Designing a minibinder against a bacterial thioesterase

The only tryptophan in the target, a bacterial thioesterase, lies on a strand where it meets both the helix and a loop of a 63-residue minibinder. All structures and binding effects described here are computed, not measured.

Target sequence: MDAFGHVNNIVYFRYFETARIALFERVGFADTKASGGVGPILAATDCRFRVPVTYPDKVTAAAWIESLGEDEFVMGYAVFSHARNRVAAEGSGRIVAYDYTNHRKARLGGDLRRKLAALQLGA

Starting binder: QALRLRKVPPTPEDREAARKLLAEIDRRYGKLPKGPVLPGPDTDDESRMVPLTFQVDKDLLPQ

Predicted complex (target, then binder):
């Protein structure tokens, strides 16, 4: 076994998380208080490993919206390896809008919904 | 063991990588056909995705 074979699988979830948070910041969903007590819950997430990422390398991680519902949405994630010139990993995350004050699902607000839709691919 | 991701400012090459990633995703999800007003390859595709670029360090590999 090559001890320098590839980046640890858990690291891909950290790339996804970083891109997810950046998306939340762009759409104004990163600060629950600024959203009236409504914030995200990551209800499910997955990763499919396509091509190992090795050292040295540079990667580009991205997040987008795959589908948009009334009180939840599905994000897509991908990690592109520059050294491999290929998509190395793909994933998804199901995000539920949650009212932390009243402890229940919340509807995606009109402004937030519009900003999320602007990041939707493959509609 | 601490997992530290090293985010770096994107270079022109990194911007091309984001375009390739978007094209790969579009092909996979069947984002076709584009209407008469739909953005082309010259559109700022980064505005429709949130790309971040990272340097892969040795610390990210097992032991």
């Amino acid at each position: 076994m090559d001890a320098f074979g590839h980046v640890n699988n858990i690291v891909y979830f950290r790339y996804f998380e970083t891109a997810r948070i950046a998306l939340f910041e762009r759409v104004g969903f990163a600060d629950t208080k600024a959203s009236g007590g409504v914030g995200p819950i990551l209800a499910a997430t997955d990763c499919r490993f396509r091509v190992p990422v090795t050292y040295p390398d540079k990667v580009t991680a991205a997040a987008w919206i795959e589908s948009l519902g009334e009180d939840e949405f599905v994000m897509g994630y991908a990690v592109f390896s520059h050294a491999r010139n290929r998509v190395a990993a793909e994933g998804s995350g199901r995000i539920v809008a949650y009212d932390y004050t009243n402890h229940r699902k919340a509807r995606l607000g009109g402004d937030l919904r519009r900003k999320l839709a602007a990041l939707q691919l493959g509609a | 063991q601490a997992l530290r991701l090293r985010k770096v400012p994107p270079t022109p090459e990194d911007r091309e990588a984001a375009r390739k990633l978007l094209a790969e995703i579009d092909r996979r999800y069947g984002k076709l056909p584009k209407g008469p007003v739909l953005p082309g390859p010259d559109t700022d595709d980064e505005s429709r995705m949130v790309p971040l670029t990272f340097q892969v360090d040795k610390d990210l590999l097992p032991q």

The binder's helix covers target W64, F80 and V87. Its strand and flanking residues form backbone hydrogen bonds with target D57, V59, A61 and A63, turning side chains toward a target helix. Each mutant is made from, and compared with, the best binder so far, called the working design. Edits always refer to the binder.

What does R48D + L52F + L61M do? Predicted binding is reduced. Originally, binder R48 touches target L121, L52 rests on target T18 and A22, and L61 meets target H6, V7 and Y55. The mutant cannot be placed reliably, so no single edit can be blamed.

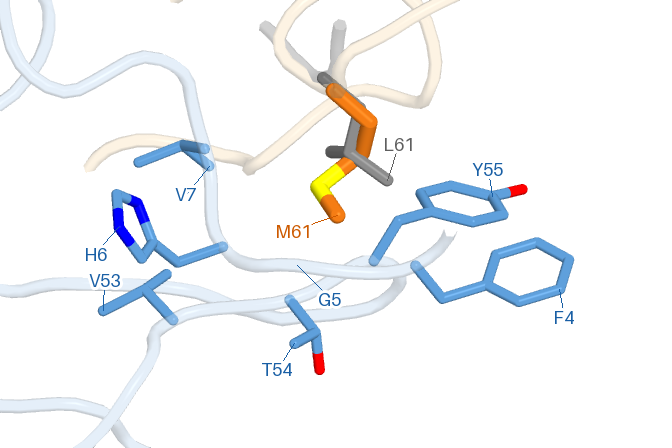
L61M near target H6, V7 and Y55, with the old side chain gray, the new one orange and target residues blue. Dashes in these pictures mark polar contacts in a single prediction; the text follows the consensus of the predictions, so the two can differ.

How does L22W + L52S + T53L fare? It greatly underperforms in silico, with no dependable bound arrangement. Serine shrinks the nonpolar group facing target T18 and A22, leucine cannot keep threonine's side-chain hydrogen bond to target T60, and tryptophan adds bulk near target L121. Any of these could contribute.

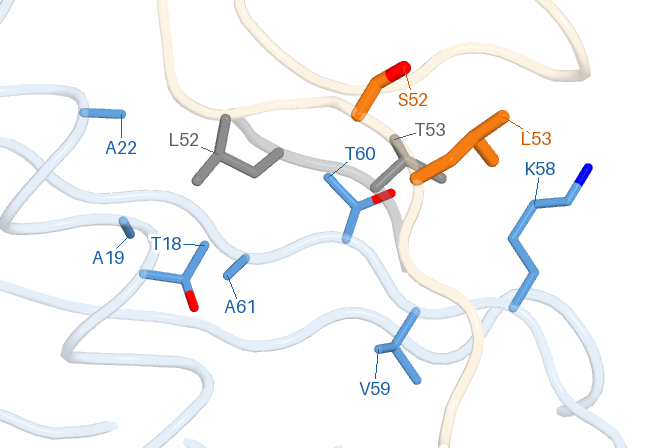
L52S + T53L beside target T18, A22, K58 and T60.

What happens with P51F? Predicted binding is much stronger, and the edit enters the working design. Proline only grazes target T60, A61 and A62, whereas phenylalanine lies against T60 and A62. These small side chains probably leave room for a ring, and removing proline may also suit the binder's strand.

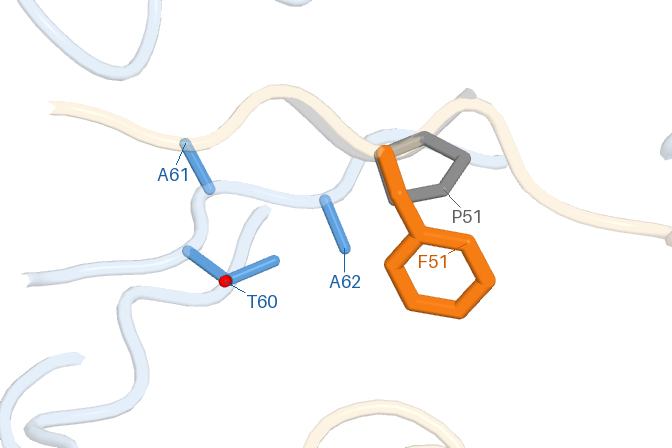
P51F with target T60, A61 and A62.

What about L52F alone? Predicted binding is weaker. This strand position keeps its backbone bond to target A61 and its contacts with target T18 and A22, and adds A19. Extra contact need not mean a better fit: the ring may be too bulky against the target helix.

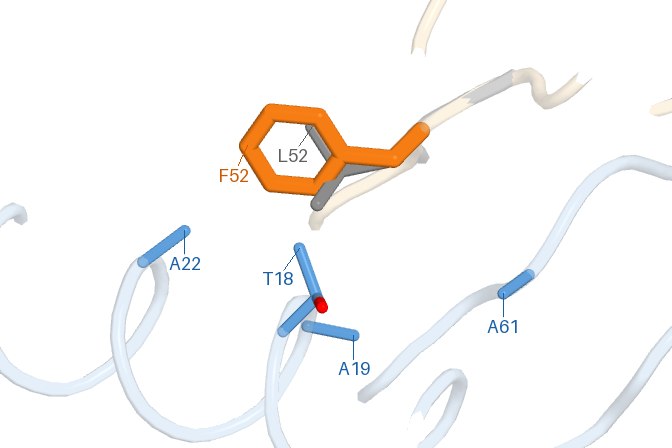
L52F with target T18, A19, A22 and A61.

Does D45E make a difference? Predicted binding is essentially unchanged, and the edit is not kept. The loop aspartate only brushes target R26, and the longer glutamate finds no lasting partner.

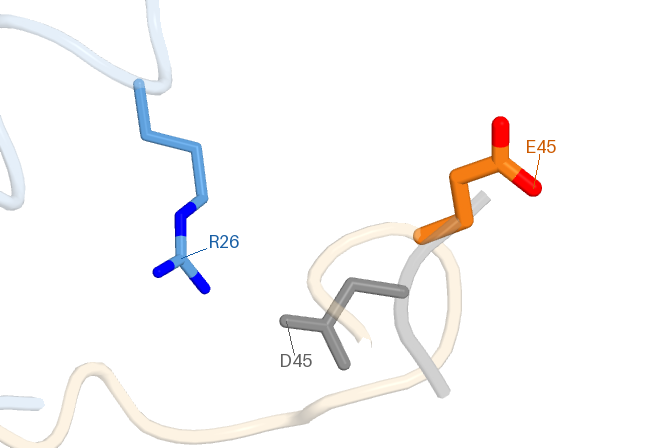
D45E near target R26.

What comes of L5M + A17V + D57L? Predicted binding is sharply reduced. Beforehand, binder L5 lies on target R14 and Y15, binder A17 meets target F80, and binder D57 hardly reaches target Y55. The mutant's placement is too uncertain to show which change matters.

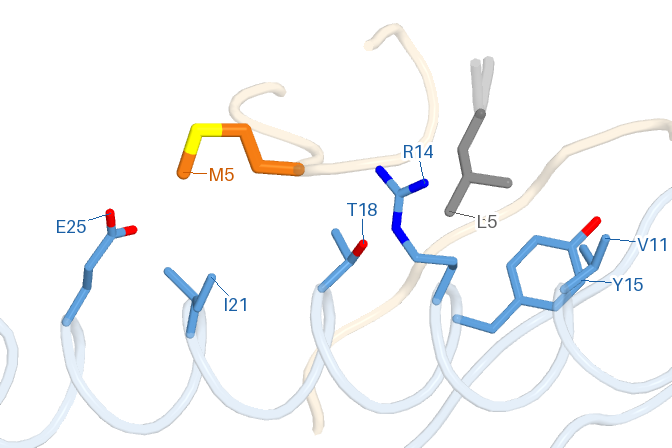
L5M near target R14 and Y15, with the mutant laid onto the earlier design's pose.

How does F54M compare? It underperforms in silico. Methionine keeps this strand position's contacts with target Y15, T18 and V59, although binder Y29 loses its packing against target E66. A rigid ring may fill the space better than a flexible chain.

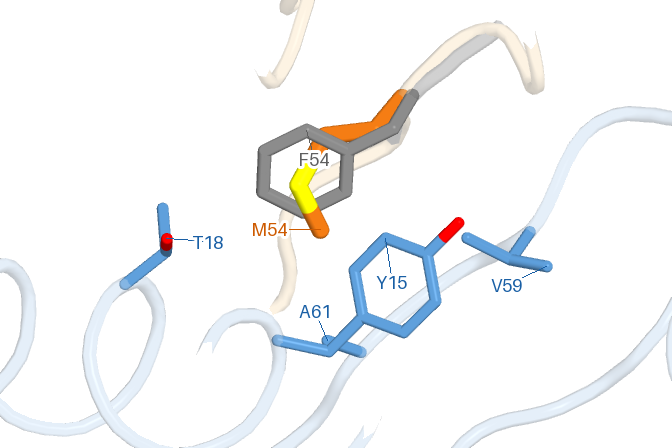
F54M among target Y15, T18, V59 and A61.

What is the effect of Y29H? Predicted binding stays about the same, so tyrosine remains. Histidine preserves the hydrogen bond from the binder's helix to target E66, while its packing shifts from E66 to target G122. Either polar ring seems adequate.

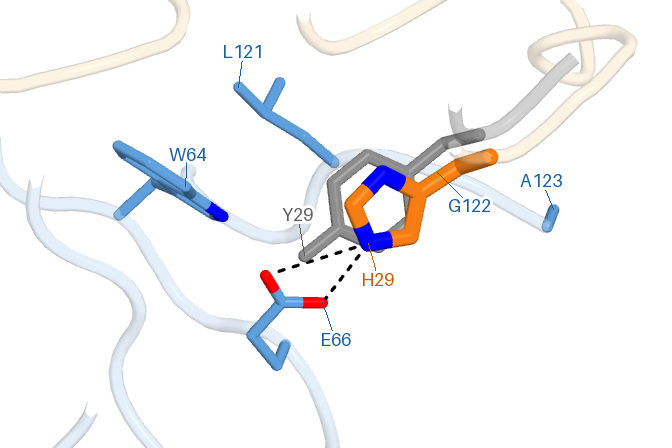
Y29H near target W64, E66 and G122.

Where does K20L + R48G + T53Y lead? Predicted binding is improved, and all three edits join the working design. Binder K20 has no steady partner by this stage, whereas leucine reaches target F80 and N85. Position 48 trades a hydrogen bond with the backbone of target Q120 for one from its own backbone to target R26. Tyrosine gives up threonine's hydrogen bond to target T60 and contact with target K58, and rests against target T60 and H82. Broader packing may help, but the edits' contributions cannot be separated.

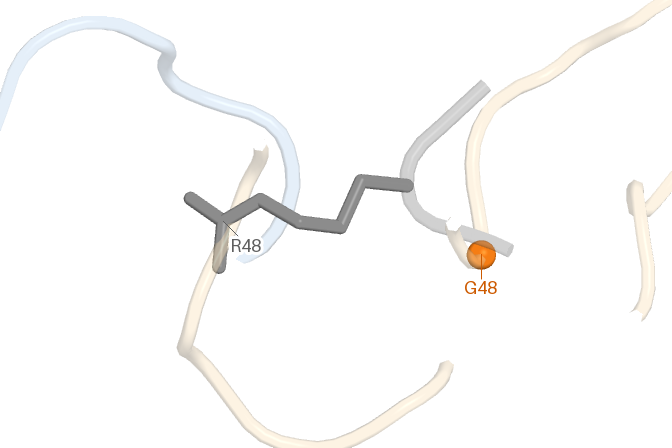
R48G, with the old binder laid onto the new pose and no target residue close enough to draw.

What follows from L60D? Predicted binding is reduced. This loop position still bonds to the backbone of target N8 and touches target V11, but binder V50 and V56 lose contact with target A22 and V53, respectively. A charged group is probably a poor neighbor for the nonpolar V11.

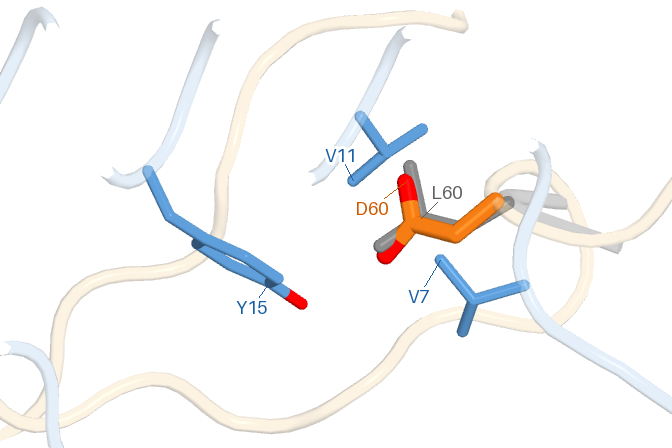
L60D beside target V7, V11 and Y15.

Does P62A change anything? It performs about equally in silico and is not adopted. Proline skims target F4, H6 and N8, while alanine bonds backbone to backbone with H6 and touches N8. These added contacts near the binder's end bring no evident benefit.

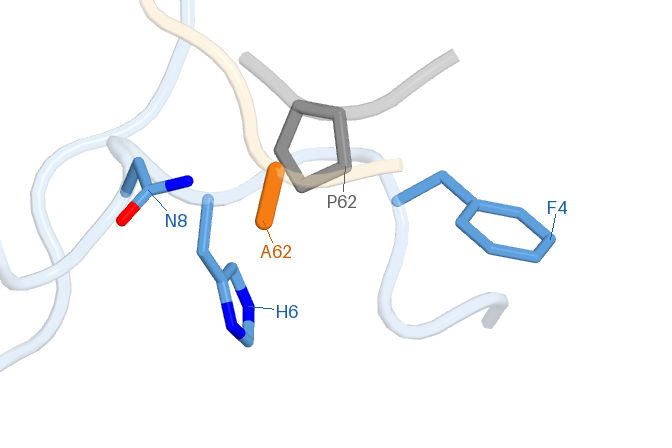
P62A with target F4, H6 and N8.

How does G48Q perform? The result is weaker predicted binding. Glycine's backbone bond to target R26 disappears, and glutamine makes only glancing contact with target W64, A118, L119 and Q120. Binder L38 and T43 also lose their hydrogen bonds to R26, suggesting that glycine lets the loop bend around this arginine.

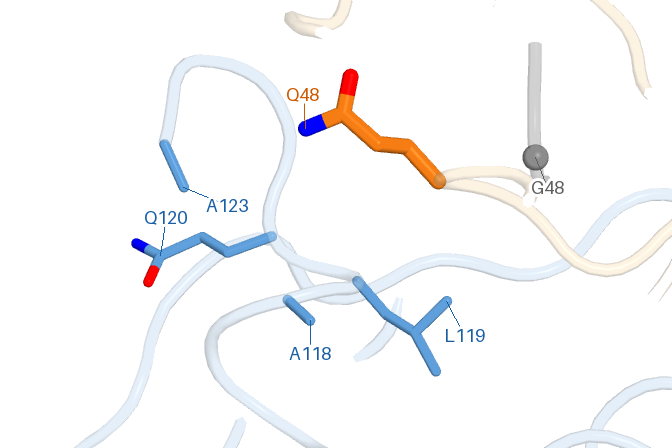
G48Q near target A118, L119 and Q120.

What does V56W bring? Predicted binding is far weaker, and no reliable complex emerges. Just past the binder's strand, valine sits against target V53, D57 and K58 and pairs with the backbone of target D57. Tryptophan is probably too large for this spot.

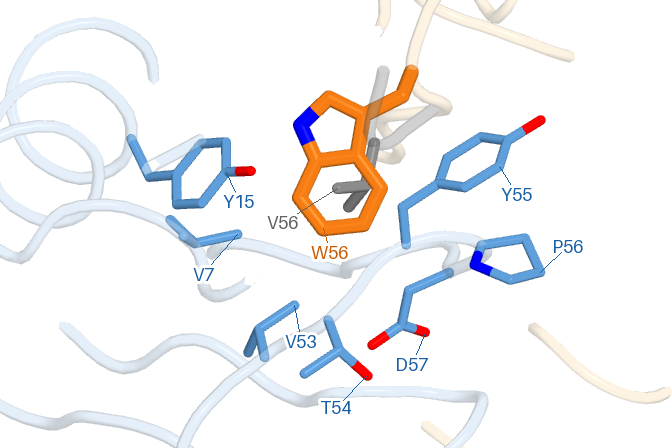
V56W among target V53, Y55 and D57.

And Y29M? This mutant underperforms in silico. Tyrosine touches target W64 and L121 and hydrogen-bonds to target E66, while methionine retains only the L121 contact. Since histidine keeps the bond and is tolerated, a ring that can donate a hydrogen bond seems preferred.

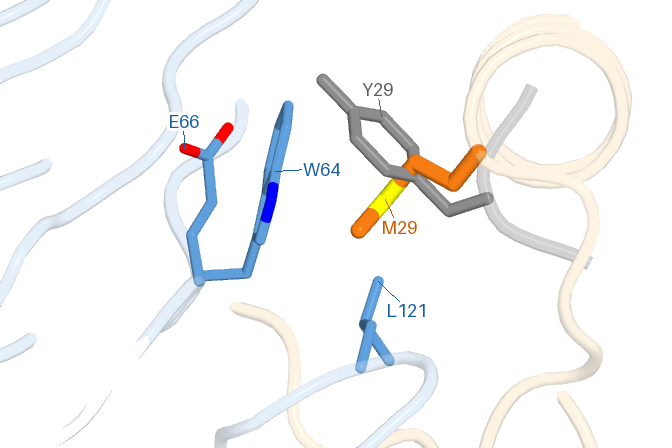
Y29M with target W64, E66 and L121.

What results from D14W? Predicted binding is greatly reduced. Tryptophan stays against target H82 and gains a hydrogen bond to target T60, but the salt bridge from the binder's helix to target K58 is gone. Binder L21 also loses target T60, and binder V50 loses target A22 and R26. Both the missing charge and the added bulk may be responsible.

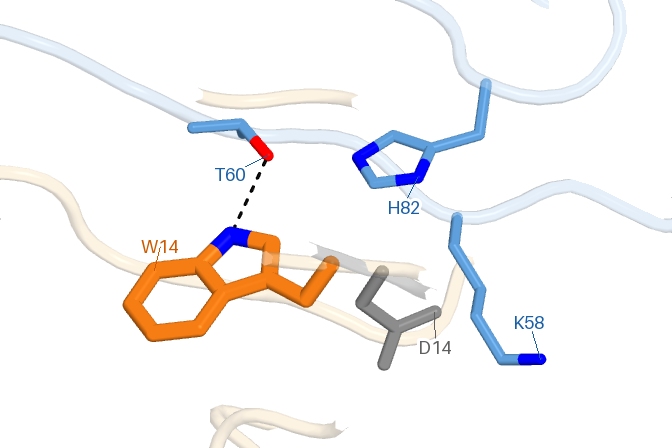
D14W beside target K58, T60 and H82.

How does L21R turn out? Predicted binding is weaker. Leucine spans target T60 and F80, whereas arginine touches only F80, and binder D14, A17 and L20 also lose contacts. A long, charged side chain here probably disturbs how the helix sits.

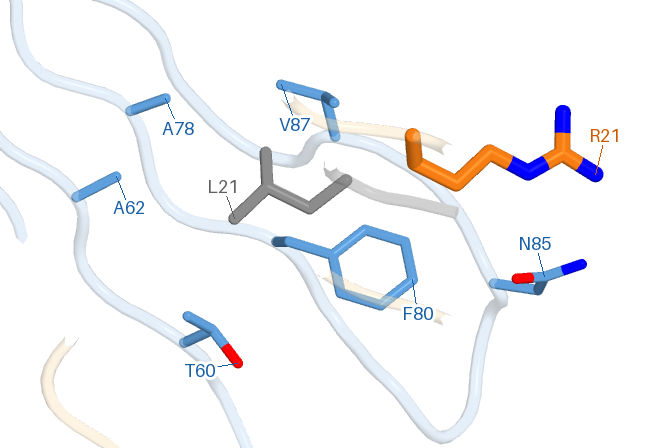
L21R near target T60, A78 and F80.

What does K31P do? It outperforms the working design in silico and is kept. Lysine, in the loop after the binder's helix, scarcely reaches target L121 and G122. Proline settles against G122 and forms a backbone hydrogen bond with it, perhaps because its ring holds the loop in a suitable shape.

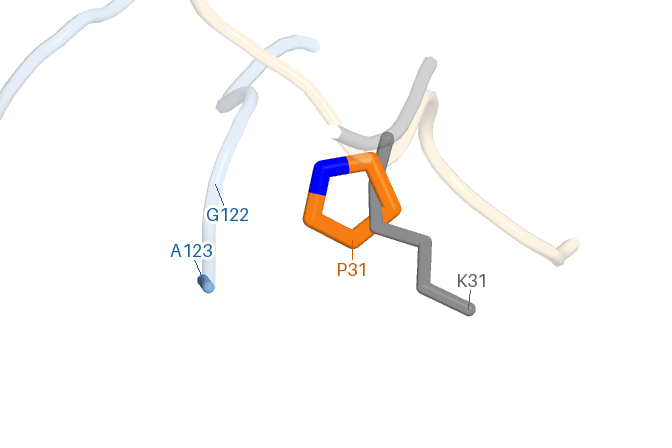
K31P with target G122 and A123.

The best design overall carries K20L + K31P + R48G + P51F + T53Y. Its predicted binding is much stronger than the starting binder's, and its interface is modelled with confidence.

Final binder: QALRLRKVPPTPEDREAARLLLAEIDRRYGPLPKGPVLPGPDTDDESGMVFLYFQVDKDLLPQ

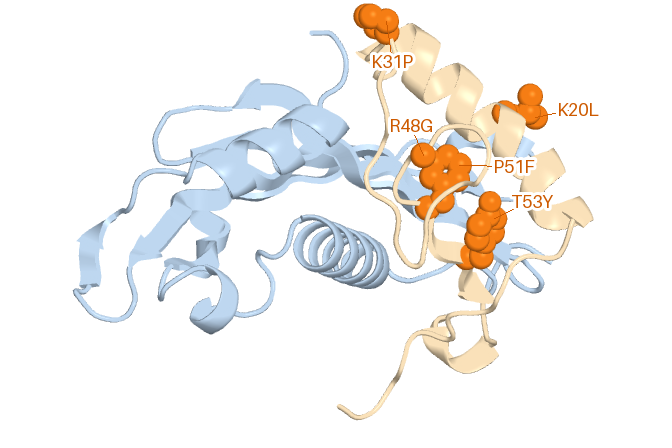
The final complex, with the target pale blue, the binder pale orange and side chains that differ from the start as orange spheres.

For this target, the predictions favor a binder strand that pairs with the target's backbone and packs on both faces. On one face, binder L52 and F54 meet the target helix around Y15, T18 and A22. On the other, binder F51 covers target T60 and A62 and gives the largest single-edit gain. Binder Y53 and L20 add packing, though they are tested only as part of a group.

Along the binder's helix, the predictions favor an acid at 14 facing target K58, a nonpolar side chain at 21 against target F80, and a hydrogen-bonding ring at 29. In its loops they favor proline at 31, glycine at 48 near target R26, a compact valine at 56 and leucine at 60. They argue against large rings at binder positions 14, 52 and 56, charges at 21 and 60, and methionine in place of the rings at 29 and 54.